# Side-chain replacements in a nanobody designed against small nuclear ribonucleoprotein polypeptide A'

The target was small nuclear ribonucleoprotein polypeptide A'.

Target sequence: MVKLTNLGATLDQFDAIDFSDNEIRKLDGFPLLRRLKTLLMNNNRICRIGEGLEQALPSLTELVLTNNNISELGELDPLSSIKSLTYLSILRNPVTNKKHYRLYVIYKVPQVRVLDFQKVKLKVSLSPSDGTPDGDLFSY

Starting nanobody, numbered sequentially along the chain: QVQLVESGGGLVRTGGSLRLSCAASGSVGGNYYFKWYRQAPGLQREWIATIKWVDDTEYASSVEGRFTGSRENEETVYLYLNNLEPEDTAVYYCEVQKRVSGESYWGQGTQVTVSS

Predicted structure:
């Protein structure tokens, strides 16, 4: 991600920002954007997500990462810290082809209610346990 | 470069139901909302629904409670028309609108005719 620190005051007037169709490689480097609720990052080259995004983006509710280059499940782990995150799309990233992708994201980022344009459904239990991908504890 | 195809229109009797669909070509992703409009003969085009995420649909008061929108995936939405009245007779149009820029694309429309 190109660092945006010098633009903080200008950008913190927007509820939504569309950085789609750029050459961004890492999702990080944001200034403090207290108002930002929606971040559209479609059609970039993002392969890494920075830690601590919730500190710069405390109100972030919608994140769209369609058509990027995220390839491993563990690369999604930093999203767990964004507790306000409710709507998430990671469609057309290599990671979506990984075994148990959807279950992994539901487990790791449990605050998300809609993943990849499908409601997250809880069938039987809201247990904090390590839930098995082969279990019937969740409906995807 | 988004192309839209509406379908599902037809002739139904008062009290009947129809399901309209709108399929977008290309990847519209989460950057677009789908909207439904209708235009009755001699009247202005009327907004009737905005379909955002799967569970996030807004309705015009004239259709709320009777019409239900849903989003199947990034590219396809439905509009369920229930308890149809002759006053619902119109050409129904689908629009996709880019969320931040407002750029939009329209389908050619599908005719709904409600007979007495």
């Amino acid at each position: 991600m190109v660092k945006l620190t010098n633009l903080g005051a200008t950008l913190d007037q927007f509820d939504a920002i569309d950085f789609s169709d750029n050459e961004i490689r890492k999702l990080d480097g944001f200034p403090l954007l207290r108002r930002l609720k929606t971040l559209l990052m479609n059609n970039n080259r993002i392969c890494r997500i920075g830690e601590g995004l919730e500190q710069a983006l405390p109100s972030l509710t919608e994140l769209v990462l369609t058509n990027n280059n995220i390839s491993e499940l563990g690369e999604l782990d930093p999203l767990s810290s964004i507790k306000s995150l409710t709507y998430l799309s990671i469609l057309r990233n290599p990671v979506t082809n990984k075994k148990h992708y959807r279950l992994y994201v539901i487990y790791k980022v449990p605050q998300v209610r809609v993943l990849d344009f499908q409601k997250v459904k809880l069938k039987v239990s809201l247990s904090p346990s390590d839930g098995t991908p082969d279990g019937d504890l969740f409906s995807y | 470069q988004v192309q839209l195809v509406e379908s599902g229109g037809g002739l139904v009797r008062t009290g009947g139901s129809l399901r309209l669909s709108c399929a977008a070509s290309g990847s519209v992703g989460g950057n677009y909302y789908f909207k439904w409009y209708r235009q009755a003969p001699g009247l202005q085009r009327e907004w009737i629904a905005t379909i955002k995420w799967v569970d996030d649909t807004e309705y015009a008061s004239s259709v709320e409670g009777r019409f239900t929108g849903s989003r199947e995936n990034e590219e396809t939405v439905y509009l369920y028309l229930n308890n149809l009245e002759p006053e619902d007779t119109a050409v129904y149009y689908c629009e996709v609108q880019k969320r931040v820029s407002g750029e939009s694309y329209w389908g050619q429309g599908t005719q709904v005719t409600v007979s007495s």

All structures and outcomes reported here were computed, and none was measured in an experiment.

(1) The first variant changed binder Gly30 to Ala in CDR1 and Val54 to Phe in CDR2. Gly30 had only grazed target Leu40, Asn42, Val64 and Phe117, while Val54 had rested against Phe117 and Lys119. The variant scored below the starting design, which was retained. Ala30 settled against target Val64 and Phe117, but Phe54 lay on Glu62 and Tyr87. Binder Trp53, Asp55 and Arg99 lost their packing with target Val64, Lys119 and Leu40, respectively, suggesting that the added bulk shifted the binder.

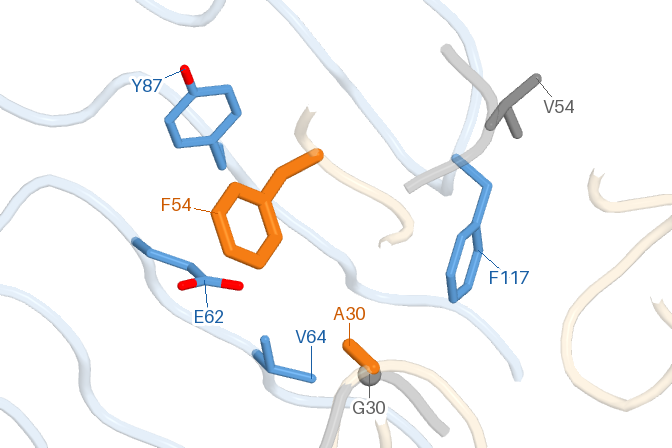
Val54 to Phe and Gly30 to Ala near target Glu62, Val64, Tyr87 and Phe117, with the old binder laid onto the new pose (old side chains gray, new ones orange, target residues blue). Dashes in these pictures mark polar contacts in a single prediction; the discussion ignores those that don't recur across predictions.

(2) Binder Asn31 to Ser, Val54 to His and Arg99 to Asn were combined. Asn31 had hydrogen-bonded to target Ser20 and Asn42 and touched Leu40, and Val54 had met Phe117 and Lys119. Arg99, in CDR3, had lain against target Leu40 and formed a salt bridge with Glu62. Predicted affinity fell sharply. The model could not place the binder reliably, so no new contacts could be assigned. Loss of the charge pair may have contributed, since asparagine is short and neutral.

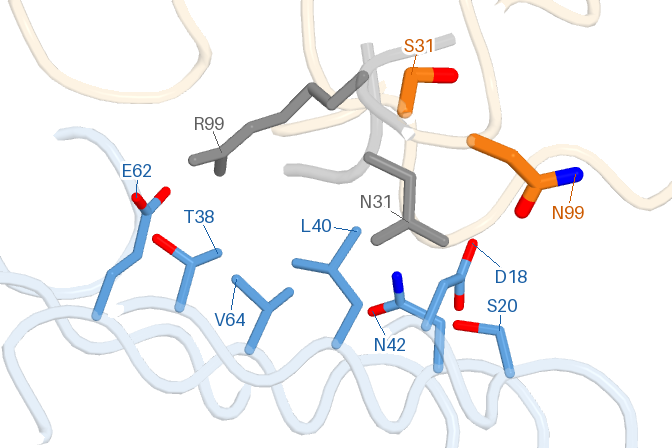
Asn31 to Ser and Arg99 to Asn, with target Ser20, Leu40, Asn42 and Glu62.

(3) Two neighboring binder residues were replaced, Trp53 to Phe and Val54 to Ile. Trp53 had hydrogen-bonded to target Glu62 and nestled among Val64, Tyr87, Leu88, Ser89, Val114 and Phe117, with Val54 against target Phe117 and Lys119. The calculation strongly disfavored the pair and gave no dependable binding geometry. Phenylalanine has a smaller ring than tryptophan and no NH donor, so it probably suited this broad, partly polar site less well.

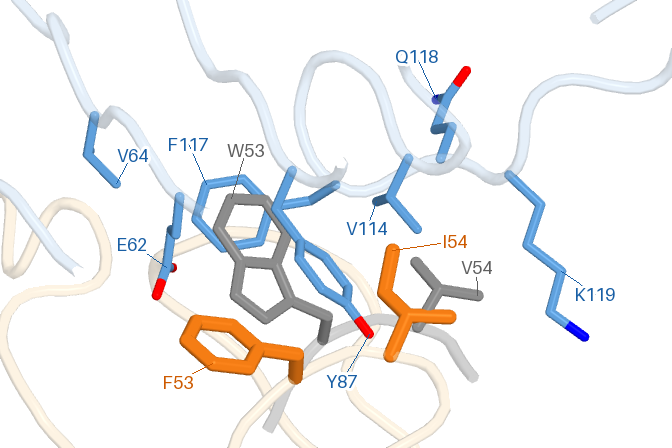
Trp53 to Phe and Val54 to Ile, with target Glu62, Tyr87, Phe117 and Lys119.

(4) This variant carried Lys52 to Leu, Trp53 to Phe and Val54 to Phe, all in CDR2. Lys52 had brushed target Phe117, Trp53 had occupied the site between Glu62 and Phe117, and Val54 had touched Phe117 and Lys119. By the model, the variant was far less likely to bind, and its position on the target was uncertain. A more hydrophobic loop apparently could not substitute for the shape and polar groups of the original.

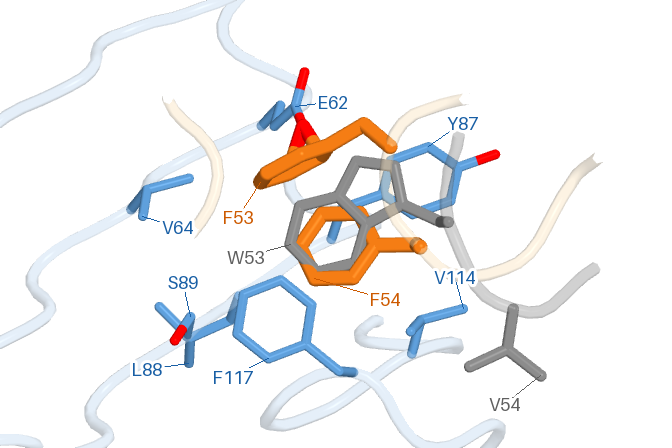
Trp53 to Phe and Val54 to Phe, with target Glu62, Val64, Tyr87 and Phe117.

(5) Binder Lys52 to Trp was paired with Arg99 to His. The lysine had made marginal contact with target Phe117, and the arginine had engaged Leu40 and Glu62. The variant scored far below the starting design. No trustworthy complex emerged. Histidine is shorter than arginine and mostly uncharged, making it a poorer partner for glutamate, although crowding by the new tryptophan could also have mattered.

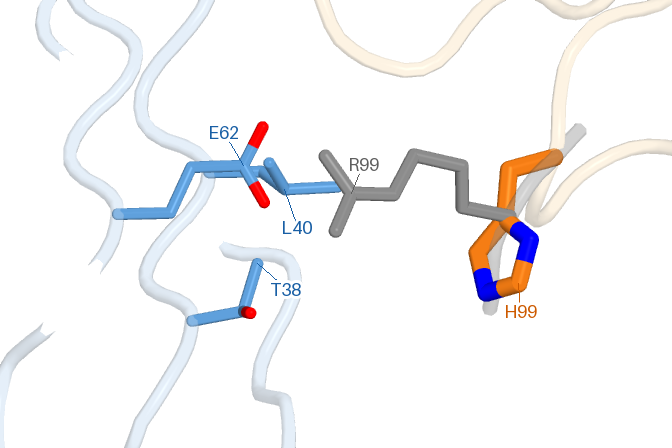
Arg99 to His, with target Thr38, Leu40 and Glu62.

(6) In CDR1, Ser27 to Val was combined with Gly30 to Arg. Both old residues had made only glancing contacts, Ser27 with target Arg92 and Gly30 with target Leu40, Asn42, Val64 and Phe117. Predicted affinity dropped steeply, leaving the starting nanobody as the best design so far. The binding mode was unresolved, but a long, charged side chain may have been hard to fit beside this largely nonpolar patch.

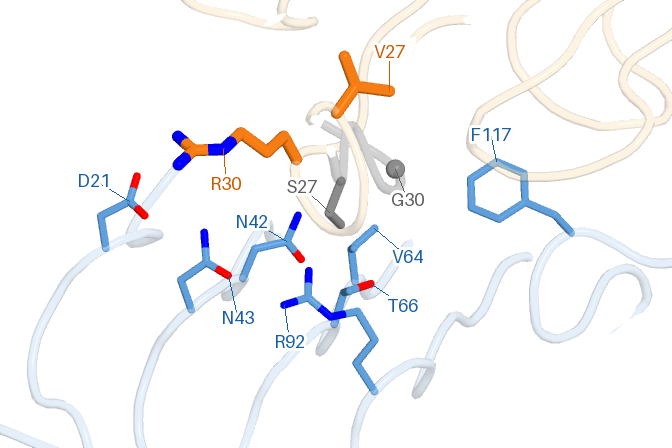
Gly30 to Arg and Ser27 to Val, laid onto the earlier design's pose, with target Asn42, Val64, Arg92 and Phe117.

(7) The next replacements were Asn31 to Leu in CDR1 and Glu58 to Lys in CDR2. Asn31 had hydrogen-bonded to target Ser20 and Asn42 and packed against Leu40 and Asn42, whereas Glu58 had no persistent partner. The modelled interface improved, and both replacements were carried forward. Leu31 gave up the hydrogen bonds but kept the packing, plausibly offering target Leu40 a better nonpolar match. Lys58 made no lasting contact, so any contribution from it was unexplained.

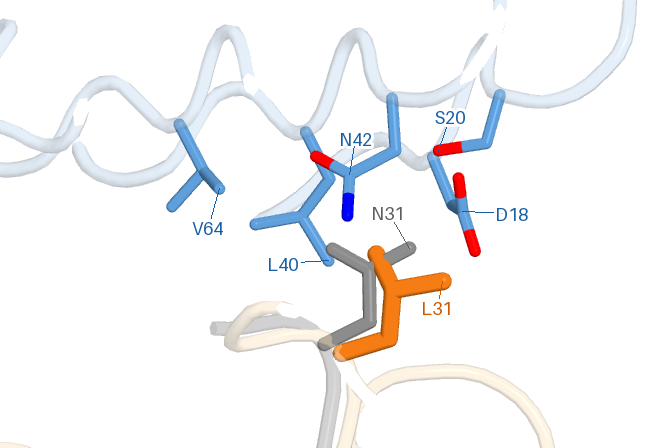
Asn31 to Leu, with target Ser20, Leu40, Asn42 and Val64.

(8) On this new background, binder Leu31 to Phe was combined with Asp55 to Trp. Leu31 had sat against target Leu40 and Asn42, and Asp55, in CDR2, had hydrogen-bonded to target Tyr87. The variant was disfavored relative to variant 7. Phe31 kept only the Leu40 contact, and Trp55 leaned on target Lys119. Binder Glu74 gained a hydrogen bond to target Thr66 and binder Val100 reached Ala16, but the salt bridge from Arg99 to target Glu62 disappeared. The larger rings may have moved the binder enough to break it.

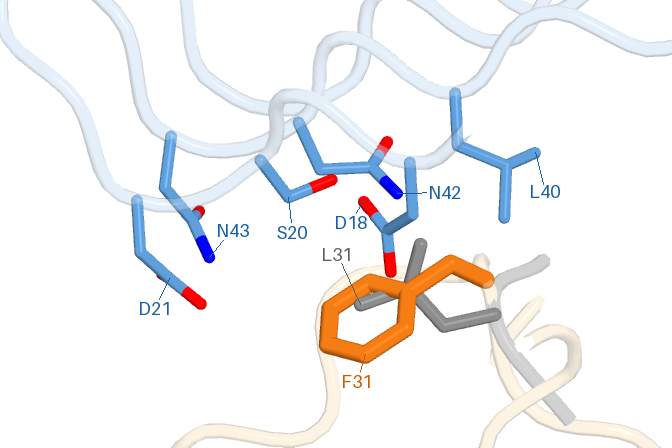
Leu31 to Phe, with target Ser20, Leu40 and Asn42.

(9) Binder Trp53 to Phe was paired with Val100 to Ile in CDR3. Trp53 had contacted target Glu62, Val64, Tyr87, Leu88, Ser89, Val114 and Phe117, and Val100 had touched Asp18. The modelled interface deteriorated markedly. Ile100 spread across target Ala16, Asp18 and Leu40, while Phe53 retained only Glu62, Tyr87 and Phe117. The smaller ring seemed to leave its site underfilled, a loss that the wider CDR3 contact apparently did not offset.

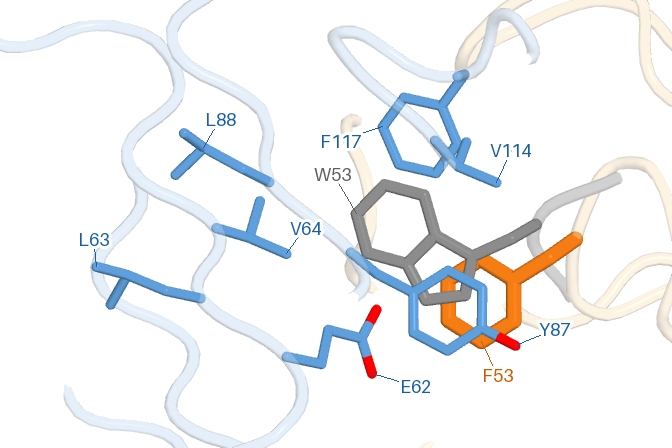
Trp53 to Phe, with target Glu62, Val64, Tyr87 and Phe117.

(10) This variant changed binder Val28 to Phe, Leu31 to Phe and Val100 to Arg. Val28, in CDR1, had no regular contact, Leu31 had met target Leu40 and Asn42, and Val100 had met Asp18. Predicted affinity fell below that of the best design so far. Neither phenylalanine held a stable contact, although Arg100 hydrogen-bonded to the backbone of target Ser20. As in variant 8, which also carried Phe31, binder Arg99 lost its salt bridge to target Glu62, a possible shared cause.

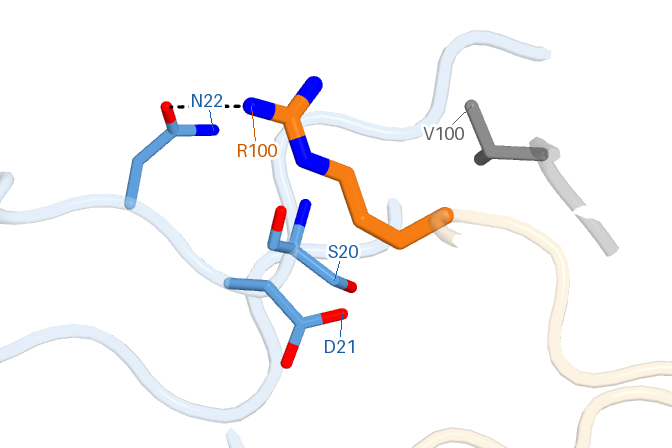
Val100 to Arg, with the old binder laid onto the new pose, near target Ser20, Asp21 and Asn22.

(11) Binder Val28 to Asn, Leu31 to Lys and Arg99 to Gln were introduced together. Val28 had lacked a steady partner, Leu31 had rested on target Leu40 and Asn42, and Arg99 had paired with Glu62. The calculation heavily disfavored the variant and did not settle on a convincing complex. Placing a charge beside target Leu40 and removing the one opposite Glu62 were both plausible causes.

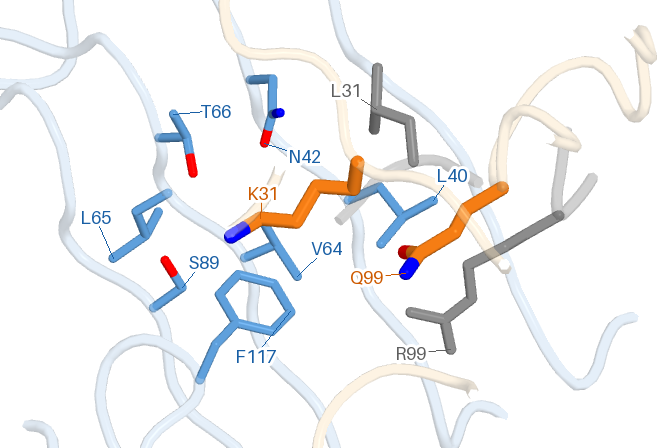
Leu31 to Lys and Arg99 to Gln, laid onto the earlier design's pose, with target Leu40, Asn42, Val64 and Phe117.

(12) The binder next received Leu31 to Asp, Trp53 to Phe and Val100 to Ile. The old residues had contacted, respectively, target Leu40 and Asn42, the surface around Val64 and Tyr87, and Asp18. The variant scored far below variant 7, still the best design so far. It differed from variant 9 only by Asp31 yet could no longer be positioned with confidence, suggesting that a carboxylate was poorly tolerated near target Leu40.

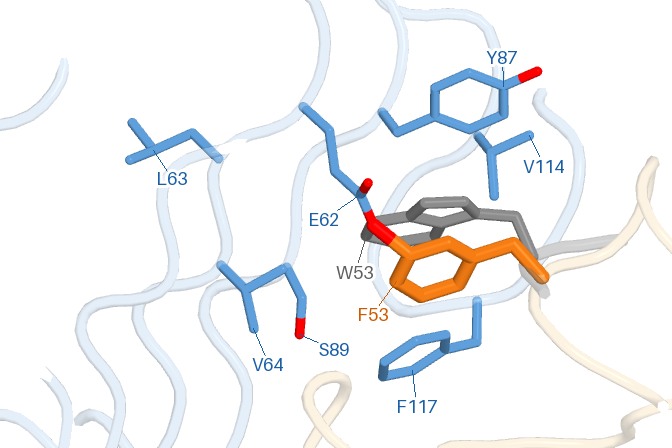
Trp53 to Phe, with target Glu62, Val64, Tyr87, Ser89 and Val114.

(13) This variant combined Gly29 to Tyr and Tyr33 to Asp in CDR1 with Gly102 to Lys in CDR3. The Gly29 backbone had hydrogen-bonded to target Asn42 and Thr66, and the other two residues had no consistent contact. By the model, the variant was more likely to bind, and it became the best design so far. Tyr29 lay against target Thr66, Asn67 and Arg92. Binder Leu31 exchanged target Asn42 for Val64 and Phe117, and binder Val100 gained Ala16. The added ring surface and the more hydrophobic setting of Leu31 may explain the gain. Asp33 and Lys102 found no steady partners, though indirect effects could not be excluded.

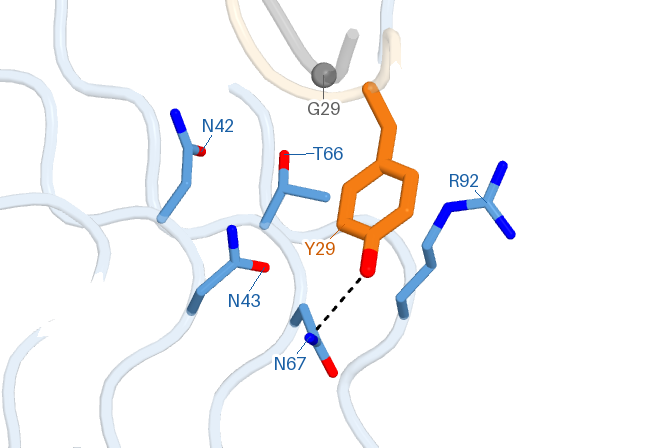
Gly29 to Tyr, with target Asn42, Thr66, Asn67 and Arg92.

(14) Leu31 to Val, Trp53 to Phe and Arg99 to Tyr were made in variant 13. Binder Leu31 had touched target Leu40, Val64 and Phe117, and Trp53 had covered the surface around Val64 and Tyr87. Both Trp53 and Arg99 had engaged target Glu62, by a hydrogen bond and a salt bridge. A large fall in predicted affinity followed, with no reliable placement. The replacements probably reduced nonpolar packing while weakening both polar links to the glutamate.

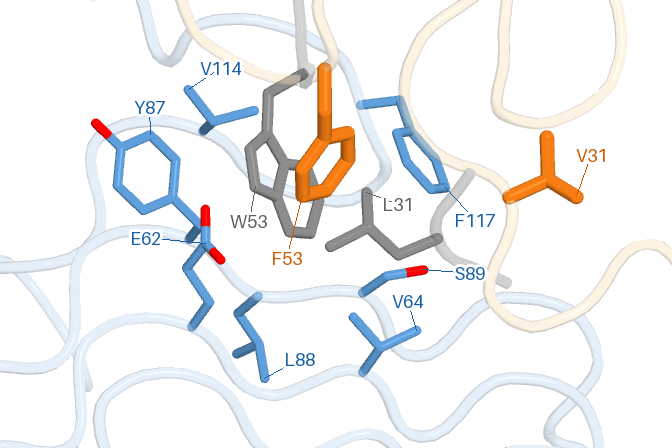
Trp53 to Phe and Leu31 to Val, with target Glu62, Val64, Tyr87 and Phe117.

(15) Binder Tyr29 to Lys was paired with Asp55 to Thr. Tyr29 had covered target Thr66, Asn67 and Arg92, and Asp55 had formed a salt bridge with target Lys119. The modelled interface deteriorated severely. Lys29 touched only target Asn43, while Thr55 met Val114 and Lys119 without a charge pair. Repulsion between the new lysine and target Arg92 may have compounded the loss of the ring and the salt bridge.

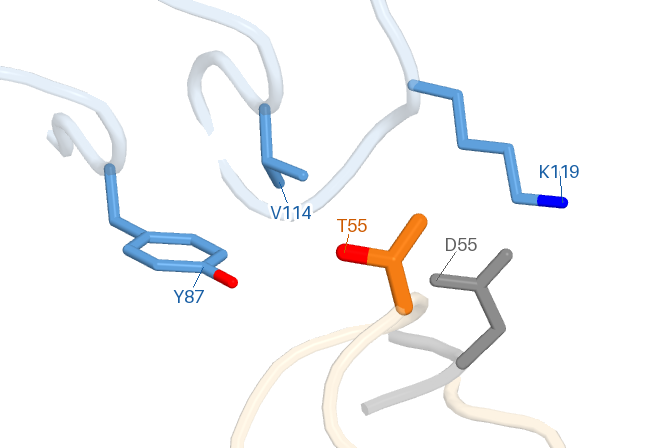
Asp55 to Thr, with target Tyr87, Val114 and Lys119.

(16) Binder Leu31 to Val and Trp53 to Phe were combined with Asp56 to Trp in CDR2. Leu31 had contacted target Leu40, Val64 and Phe117, Trp53 had filled its site beside Glu62, and Asp56 had skimmed Tyr87. The model rated the variant much less likely to bind than variant 13, and its contacts could not be established. Smaller side chains at positions 31 and 53 may have loosened the central packing, while the effect of Trp56 remained unknown.

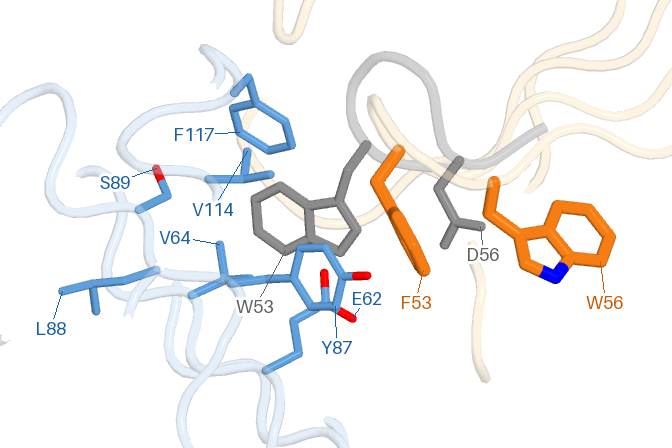
Trp53 to Phe and Asp56 to Trp, with target Glu62, Tyr87, Val114 and Phe117.

The best design overall was variant 13, which carried Gly29 to Tyr, Asn31 to Leu, Tyr33 to Asp, Glu58 to Lys and Gly102 to Lys. It scored far above the starting nanobody, and its interface was predicted with moderate confidence.

Final sequence: QVQLVESGGGLVRTGGSLRLSCAASGSVYGLYDFKWYRQAPGLQREWIATIKWVDDTKYASSVEGRFTGSRENEETVYLYLNNLEPEDTAVYYCEVQKRVSKESYWGQGTQVTVSS

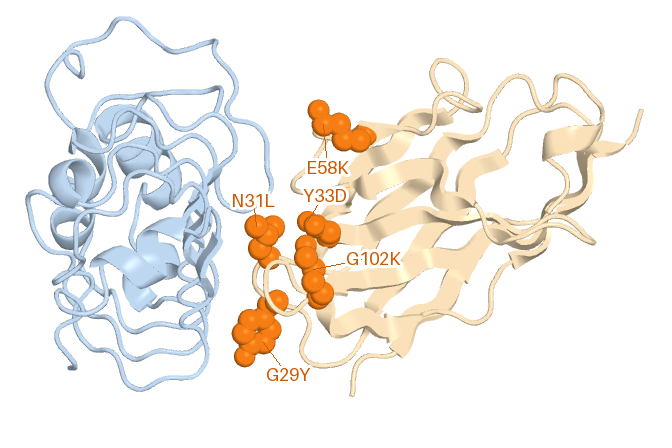
The whole final complex, with the target in pale blue, the binder in pale orange and the side chains that differ from the start as orange spheres.

The predictions favored a binder that covered the nonpolar surface around target Leu40, Val64, Tyr87 and Phe117 and paired with the charges at its edge. At the center, this meant a large aromatic hydrogen-bond donor at binder position 53 (Trp), a medium aliphatic side chain at 31 (Leu) and a compact one at 54 (Val). Around them, an aromatic ring at 29 (Tyr) lay over target Thr66, Asn67 and Arg92, and binder Val100 met Ala16 and Asp18. Binder Arg99, Asp55 and Glu74 formed salt bridges with target Glu62, Lys119 and Arg92, respectively. The binder's framework, which was never varied, also took part: Arg71 and Glu74 rested on target Phe117, and the Glu72 backbone hydrogen-bonded to target Gln118.

The calculation disfavored every variant that reduced binder Trp53 to Phe, replaced Arg99, Asp55 or Val54, or exchanged Leu31 for an aromatic, charged or smaller residue. Because replacements always came in groups, these preferences remained inferences about individual positions. Taken together, the predictions favored preserving the tryptophan and the charge pairs while adding well-fitted packing through CDR1.